Side-chain replacements in a minibinder against a DJ-1/PfpI domain protein

The target is a DJ-1/PfpI domain-containing protein from the Bacteroidota/Chlorobiota group.

Target sequence: MIVINKSLLLILPAENFNETEYLTVKHILEISGFKLFIASDAHSLCTGKNGLKVRADVSFFNMNENNFAGIIFIGGSGVKNYWGNQNLYKIAKRFCEKKKLVSAICSAPVILAKAGLLEGKDATCYPEDRKELEKCGINYKDQSVVIQKNIITARDSSSSRDFANAIVNFYAK

Starting binder: DERRELLEEFKKSFKKMSPEELEELMEVFLDLYASMDSKDEEENKFFEELMDILVKAYNEKERKNQ

Computed backbone of the complex, before any changes:
């Protein structure tokens, strides 16, 4: 395995994040040599849908975006509370403008859609959220992972391994 | 239906394990899953269901141990 020396920002909702998505993405990226930093608005402790506690390293409100090669939005029902979050739109836009990785799984791709990053492009999300993408002019694809240059979207928690591997491959060669 | 029976067997086994054993098992399952090159959606869904059961068991043990 090629060692990748890059830091990535992993976004968790404070409540009800999807643990399978989190654990799978974290594990695969860490064994691939990435350093992961967890960001949330919780400031200290995030709780998954089944009770897993994860401590946030940084806050959305005072992080230095230049330190990170990309951003990963983890899903779960708690992400819906962030669908209208203007700060997350701005962060996602800045990473995209710098041609850095912008990625989201499950219900989190709706954030990228509402930020205006995917209009007229192919993307996926949790199937029950499909109409949220289509309202933003996105061509919804019922696929495990969809890649549009530096933007990677994934459908659901069963896509977690494919999602993580797509992120690794983005930085390979 | 064999998948459902296997998941129930895992669920019973997890209830007998300590939080430390469950944490180690999470690492083992994640390593195994990461090393597999499978595009079978049924296998990916099975892994998701297994992880949900395991995380639940872990957190129930941690809550009781305080």
């Amino acid at each position: 395995m090629i060692v990748i020396n890059k830091s990535l920002l992993l976004i968790l909702p404070a409540e009800n994040f999807n643990e399978t998505e989190y654990l799978t993405v974290k594990h695969i990226l860490e064994i691939s040599g990435f350093k992961l930093f967890i960001a949330s608005d919780a400031h200290s402790l995030c709780t998954g849908k089944n009770g897993l506690k994860v401590r946030a390293d940084v806050s959305f409100f005072n992080m230095n975006e230049n330190n990170f090669a990309g951003i990963i939005f983890i899903g779960g029902s708690g992400v819906k509370n962030y669908w209208g979050n203007q700060n997350l739109y701005k962060i996602a836009k800045r990473f995209c403008e710098k041609k850095k990785l912008v990625s989201a799984i499950c219900s989190a791709p709706v954030i990228l859609a509402k930020a205006g990053l995917l209009e007229g492009k192919d993307a996926t999300c949790y199937p029950e959220d499909r109409k949220e993408l289509e309202k933003c002019g996105i061509n919804y694809k019922d696929q495990s992972v969809v890649i549009q240059k530096n933007i990677i979207t994934a459908r659901d928690s069963s896509s977690s391994r494919d999602f993580a591997n797509a992120i690794v491959n983005f930085y390979a060669k | 239906d064999e998948r459902r029976e296997l998941l129930e067997e895992f669920k019973k086994s997890f209830k007998k394990m300590s939080p430390e054993e469950l944490e180690e098992l999470m690492e083992v399952f994640l390593d195994l899953y990461a090393s597999m090159d499978s595009k079978d959606e049924e296998e990916n869904k099975f892994f998701e269901e297994l992880m949900d059961i395991l995380v639940k068991a872990y957190n129930e043990k941690e809550r009781k141990n305080q």

All structures and outcomes here are computed predictions, and none has been tested experimentally.

The first variant, M36Y, makes no real difference to the prediction. This binder loop residue hydrogen bonds to target Arg161 through its backbone, which tyrosine can do just as methionine does. The starting design stays.

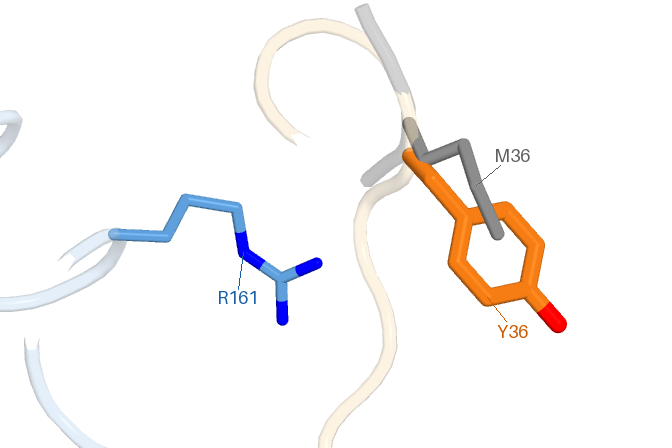
M36Y beside target Arg161, with the old side chain in gray, the new one in orange and the target in blue. Here and below, any dashes link polar atoms that lie close in one sampled model; a bond that most other predictions lack is treated as absent in the text.

With R4K+N59V, the modelled interface improves greatly. Binder position 4, in helix 1, has no lasting target contact either way. In helix 3, Asn59 hydrogen bonds to the backbone of target Asn50 and rests on Gly51; valine gives up that bond and lies against target Gly51 and Leu52. A nonpolar side chain meeting a leucine is the likely gain, although neither replacement is tested alone. Both are carried forward in the best design so far.

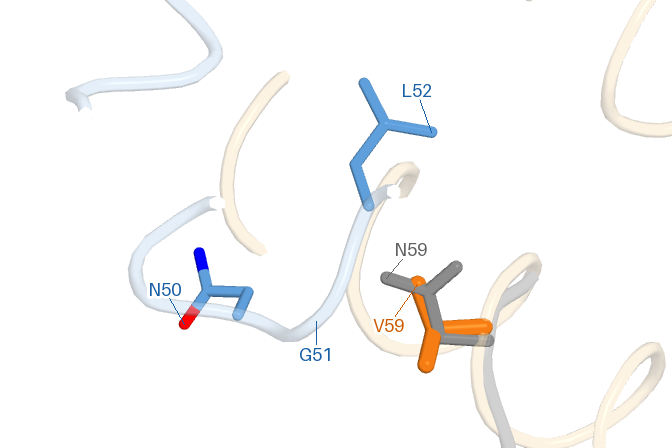
N59V with target Asn50, Gly51 and Leu52.

Y33R+S38T comes out behind in the prediction. In binder helix 2, Tyr33 lies against target Thr24 and Arg161. Arginine keeps the Arg161 contacts and bonds to the backbone of target Ser158, but leaves Thr24 and brings two positive charges together. In the binder loop, Thr38 loses the backbone bond that serine makes to Arg161. Binder Asn44 also loses its bond to Arg161, and binder Met51 its contact with target Thr20. Either replacement could be responsible, and both are dropped.

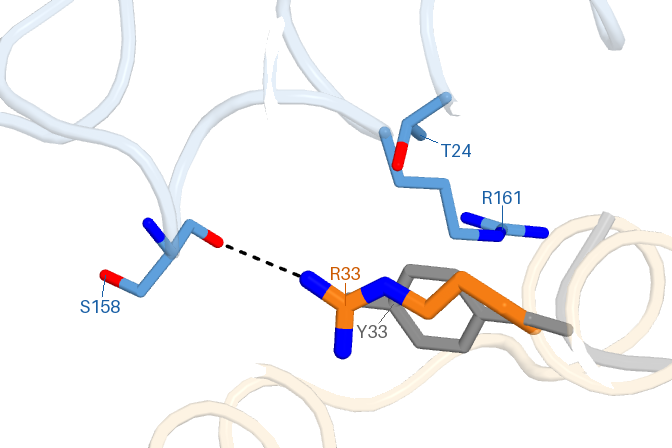
Y33R with target Thr24, Ser158 and Arg161.

The calculation is indifferent to E27P+D31N, so neither helix 2 replacement is kept. Binder position 27 only grazes target His27 as glutamate or proline. Asn31 preserves the hydrogen bond that Asp31 makes to that histidine, suggesting that the negative charge is dispensable.

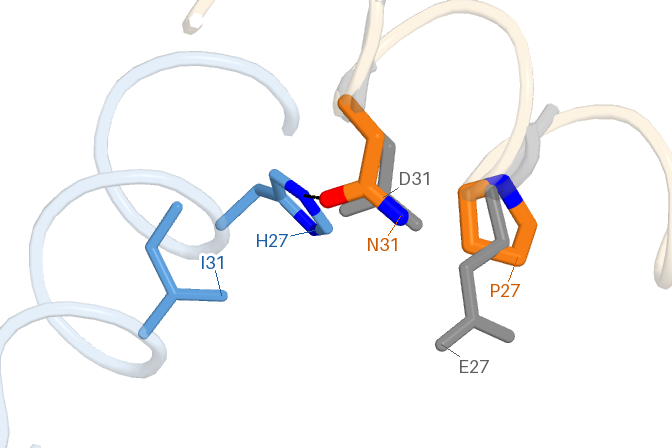
E27P+D31N with target His27 and Ile31.

D31Y+S38L is computed to be unfavorable and is discarded. Binder Tyr31 leans on target His27 instead of hydrogen bonding to it, while Leu38 retains the backbone bond to target Arg161. Binder Asn44 and Met51 again lose their links to Arg161 and Thr20. Both variants that replace Ser38 share these losses, which hints at a disturbed loop without proving it.

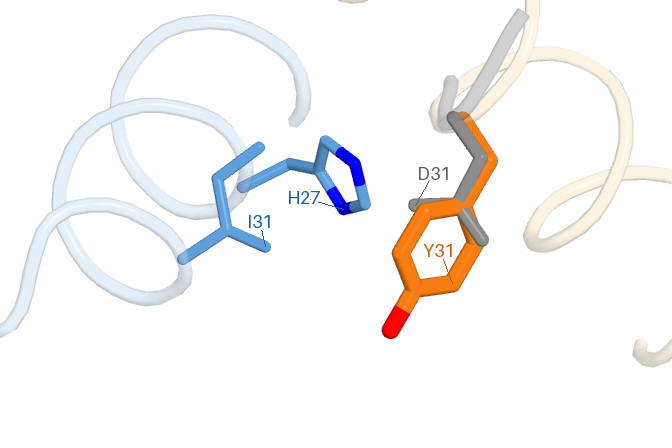
D31Y with target His27 and Ile31.

E48S+M51S comes out level with the best design so far, which stays. In binder helix 3, Ser48 touches and hydrogen bonds to target Ser157 as glutamate does. Ser51 remains against target Thr20 and adds a hydrogen bond, and binder Met26 gains contact with target Leu23. Small hydroxyl side chains seem adequate opposite these small polar residues.

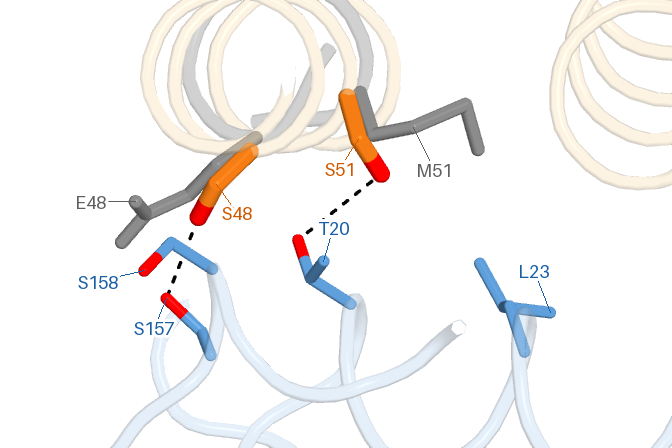
E48S+M51S with target Thr20, Leu23, Ser157 and Ser158.

For K45R+D52N, the prediction hardly moves. Binder position 45, in helix 3, only brushes target Ser158 with either side chain. Asn52 loses the salt bridge from Asp52 to target Lys49 but keeps the hydrogen bond to target Asn50, so the charge pair may contribute little. Neither replacement is adopted.

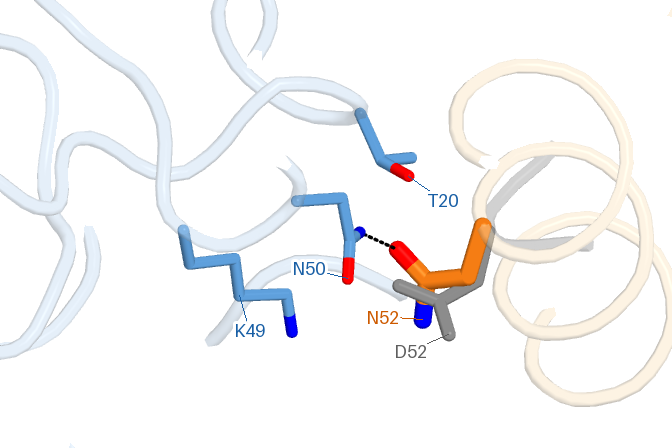
D52N with target Thr20, Lys49 and Asn50.

F14A+D52N is computed to be neutral and is also set aside. Binder position 14, in helix 1, has no stable target contact. Asn52 again lacks the salt bridge, this time bonding to target Thr20 as well as Asn50. Nearby, binder Glu48 shifts its packing from target Ser157 to Thr20, Met51 leaves Thr20, and Asn44 bonds to the backbone of target Ser158, all without net benefit.

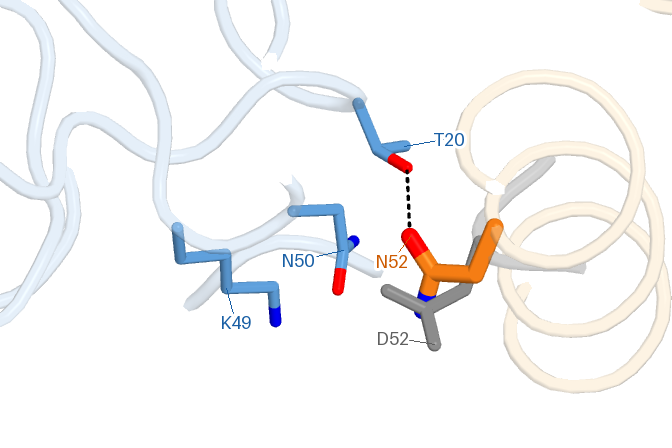
D52N, from F14A+D52N, with target Thr20, Lys49 and Asn50.

With D31N+K56D, the modelled interface deteriorates sharply. Binder Asn31 still bonds to target His27. In helix 3, Lys56 lies along target Asn50, which the shorter aspartate scarcely reaches, and binder Met51 loses target Thr20. Since D31N is tolerated alongside E27P, suspicion falls on K56D, through lost reach or reversed charge. The pair is dropped.

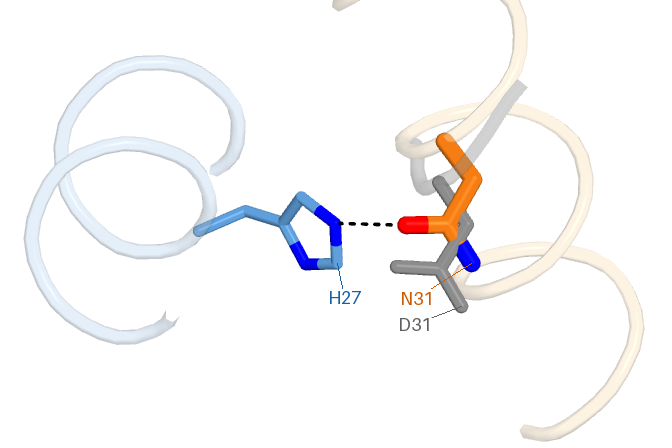
D31N with target His27.

M51N+K56T is strongly disfavored by the calculation and is not retained. Binder Asn51 makes only glancing contact with target Thr20, where methionine sits snugly, and Thr56 has no steady partner in place of Asn50. A new bond from binder Asp52 to Thr20 does not compensate. Both variants that shorten Lys56 fare badly, suggesting that its long side chain matters, though Asn51 may share the blame here.

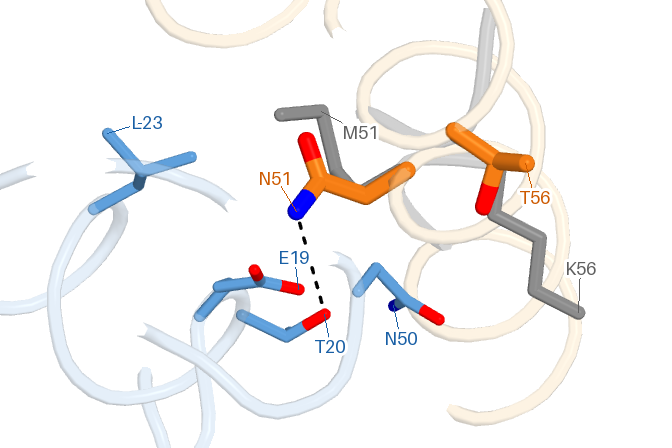
M51N+K56T with target Glu19, Thr20, Leu23 and Asn50.

E41L leaves the prediction about where it is. Binder Glu41, in helix 3, forms a salt bridge with target Arg155, whereas leucine merely skims target Ser158. The contact between binder Met51 and target Thr20 goes too, so neither interaction looks essential. Glu41 stays.

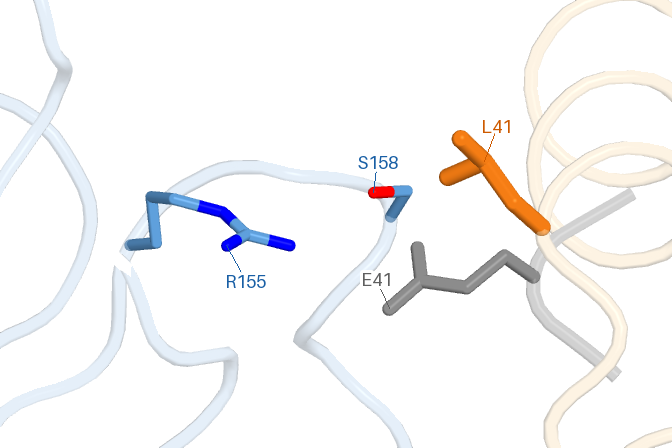
E41L with target Arg155 and Ser158.

L30N+E48H falls far behind in the prediction. Beforehand, binder Leu30 in helix 2 nestles against target Leu23, Thr24 and His27, and Glu48 bonds to target Ser157. The variant cannot be placed reliably on the target, so its contacts are unknown. Asparagine may suit the leucine's partly nonpolar patch poorly, or histidine may crowd Ser157. Neither is kept.

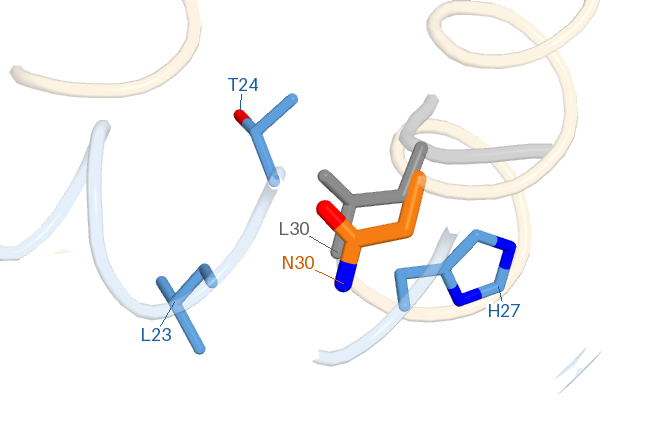
L30N, with the variant superimposed on the earlier design's pose, beside target Leu23, Thr24 and His27.

Y33W is favored by the calculation. Like tyrosine, binder Trp33 rests on target Thr24 and Arg161 and makes a backbone bond to Arg161. Binder Glu48 gains contact with target Ser158, and Val59 with target Asn50. The larger ring plausibly covers this surface more fully. This single replacement earns the credit and joins R4K+N59V in the best design so far.

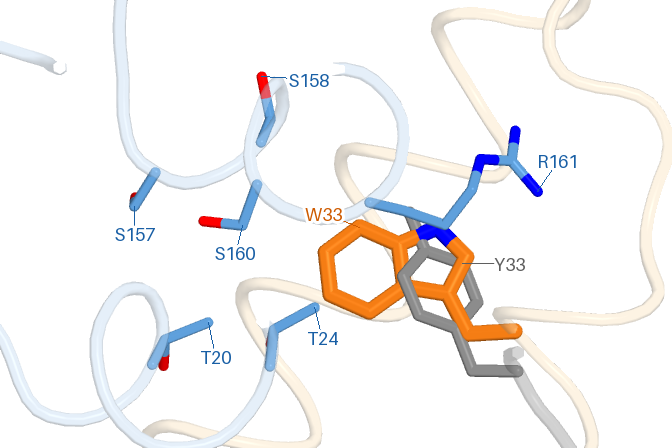
Y33W with target Thr20, Thr24, Ser157, Ser158, Ser160 and Arg161.

D31A+N44D ties with that design in the prediction and is not adopted. Binder Ala31 gives up the hydrogen bond to target His27. In helix 3, Asp44 stays against target Ser158 and turns asparagine's hydrogen bond with Arg161 into a salt bridge, but sits near the negative target Asp162. Gains and losses may cancel.

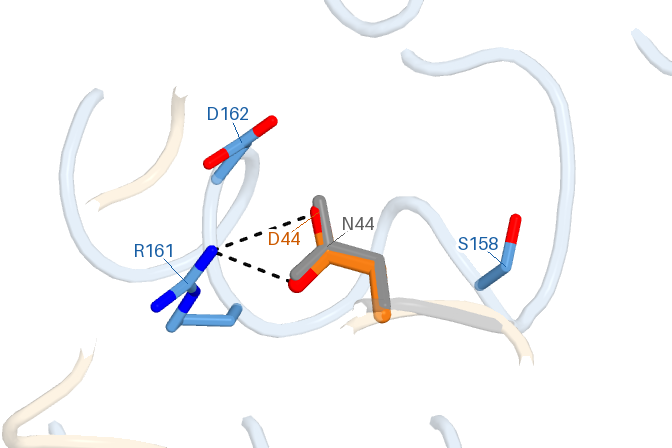
N44D with target Ser158, Arg161 and Asp162.

The modelled interface is no better or worse with E2I+V55T. Binder position 2, in helix 1, makes no lasting target contact, and Thr55 in helix 3 meets target Glu19 as the similarly shaped valine does. The best design so far is unchanged.

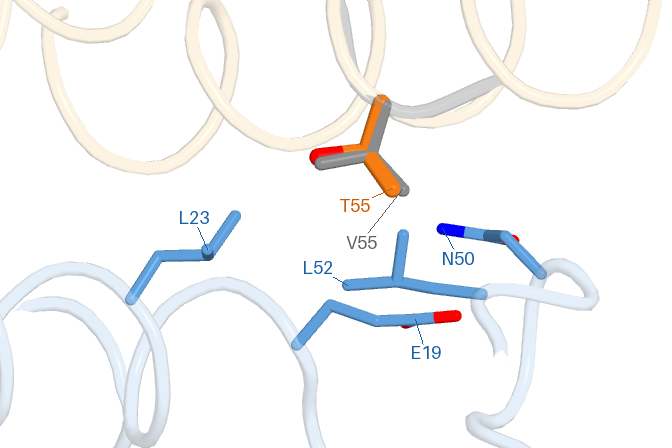
V55T with target Glu19, Leu23, Asn50 and Leu52.

K39P+E48A comes out ahead in the prediction. In the binder loop, Lys39 has no steady partner, while proline settles against target Arg161 and may stiffen the loop. Ala48 loses the hydrogen bond to target Ser157 but still fits against Ser157 and Ser158. Backbone bonds appear from binder Ala34 to Arg161 and from binder Asp52 to target Thr20, while Asn44 loses its bond to Arg161. The two contributions cannot be separated, and both replacements are kept.

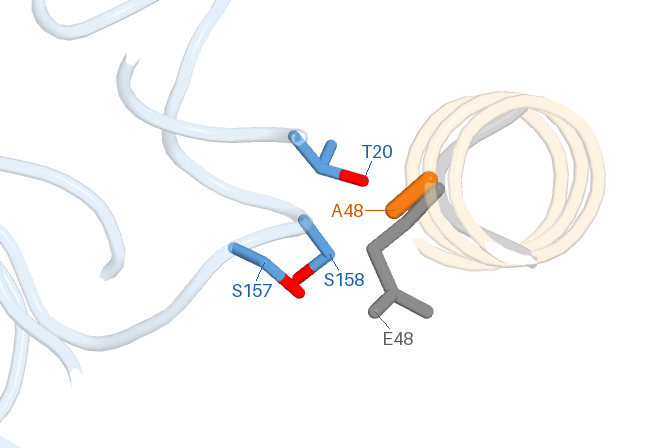
E48A with target Thr20, Ser157 and Ser158.

The best design overall is R4K+Y33W+K39P+E48A+N59V, computed to be far more favorable than the start, with a confidently predicted interface.

Final binder: DERKELLEEFKKSFKKMSPEELEELMEVFLDLWASMDSPDEEENKFFAELMDILVKAYVEKERKNQ

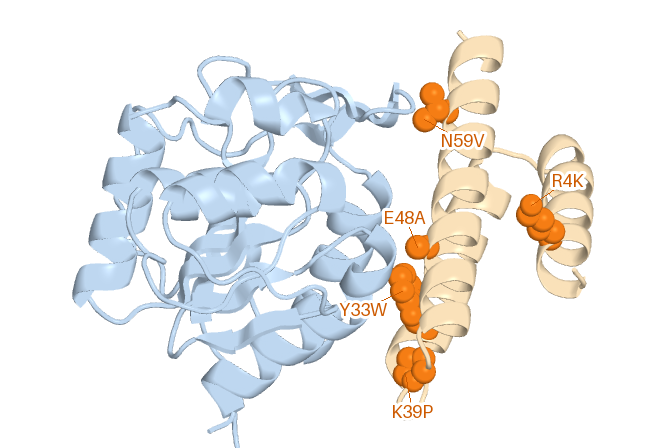
The final complex, with the target pale blue, the binder pale orange and the side chains that differ from the start as orange spheres.

The predictions favor a binder that surrounds target Arg161 and covers the helical face bearing target Leu23, Thr24, His27 and Ile28. On the binder, that means a large aromatic at 33, preferably tryptophan, nonpolar Leu30 and Ala34, and backbone bonds to Arg161 from positions 33, 34 and 36. Pro39 is favored in combination with a small Ala48 facing target Ser157 and Ser158. The target loop from Asn50 to Leu52 appears best served by a long Lys56 and a nonpolar Val59, with binder Tyr58 also resting on Leu52.

The binder's salt bridges from 41 and 52 seem optional, and positions 31, 36 and 55 tolerate some change. The predictions argue against short side chains at 56, arginine at 33, replacing Ser38, and Asn30 combined with His48, though each warning rests on variants with two replacements.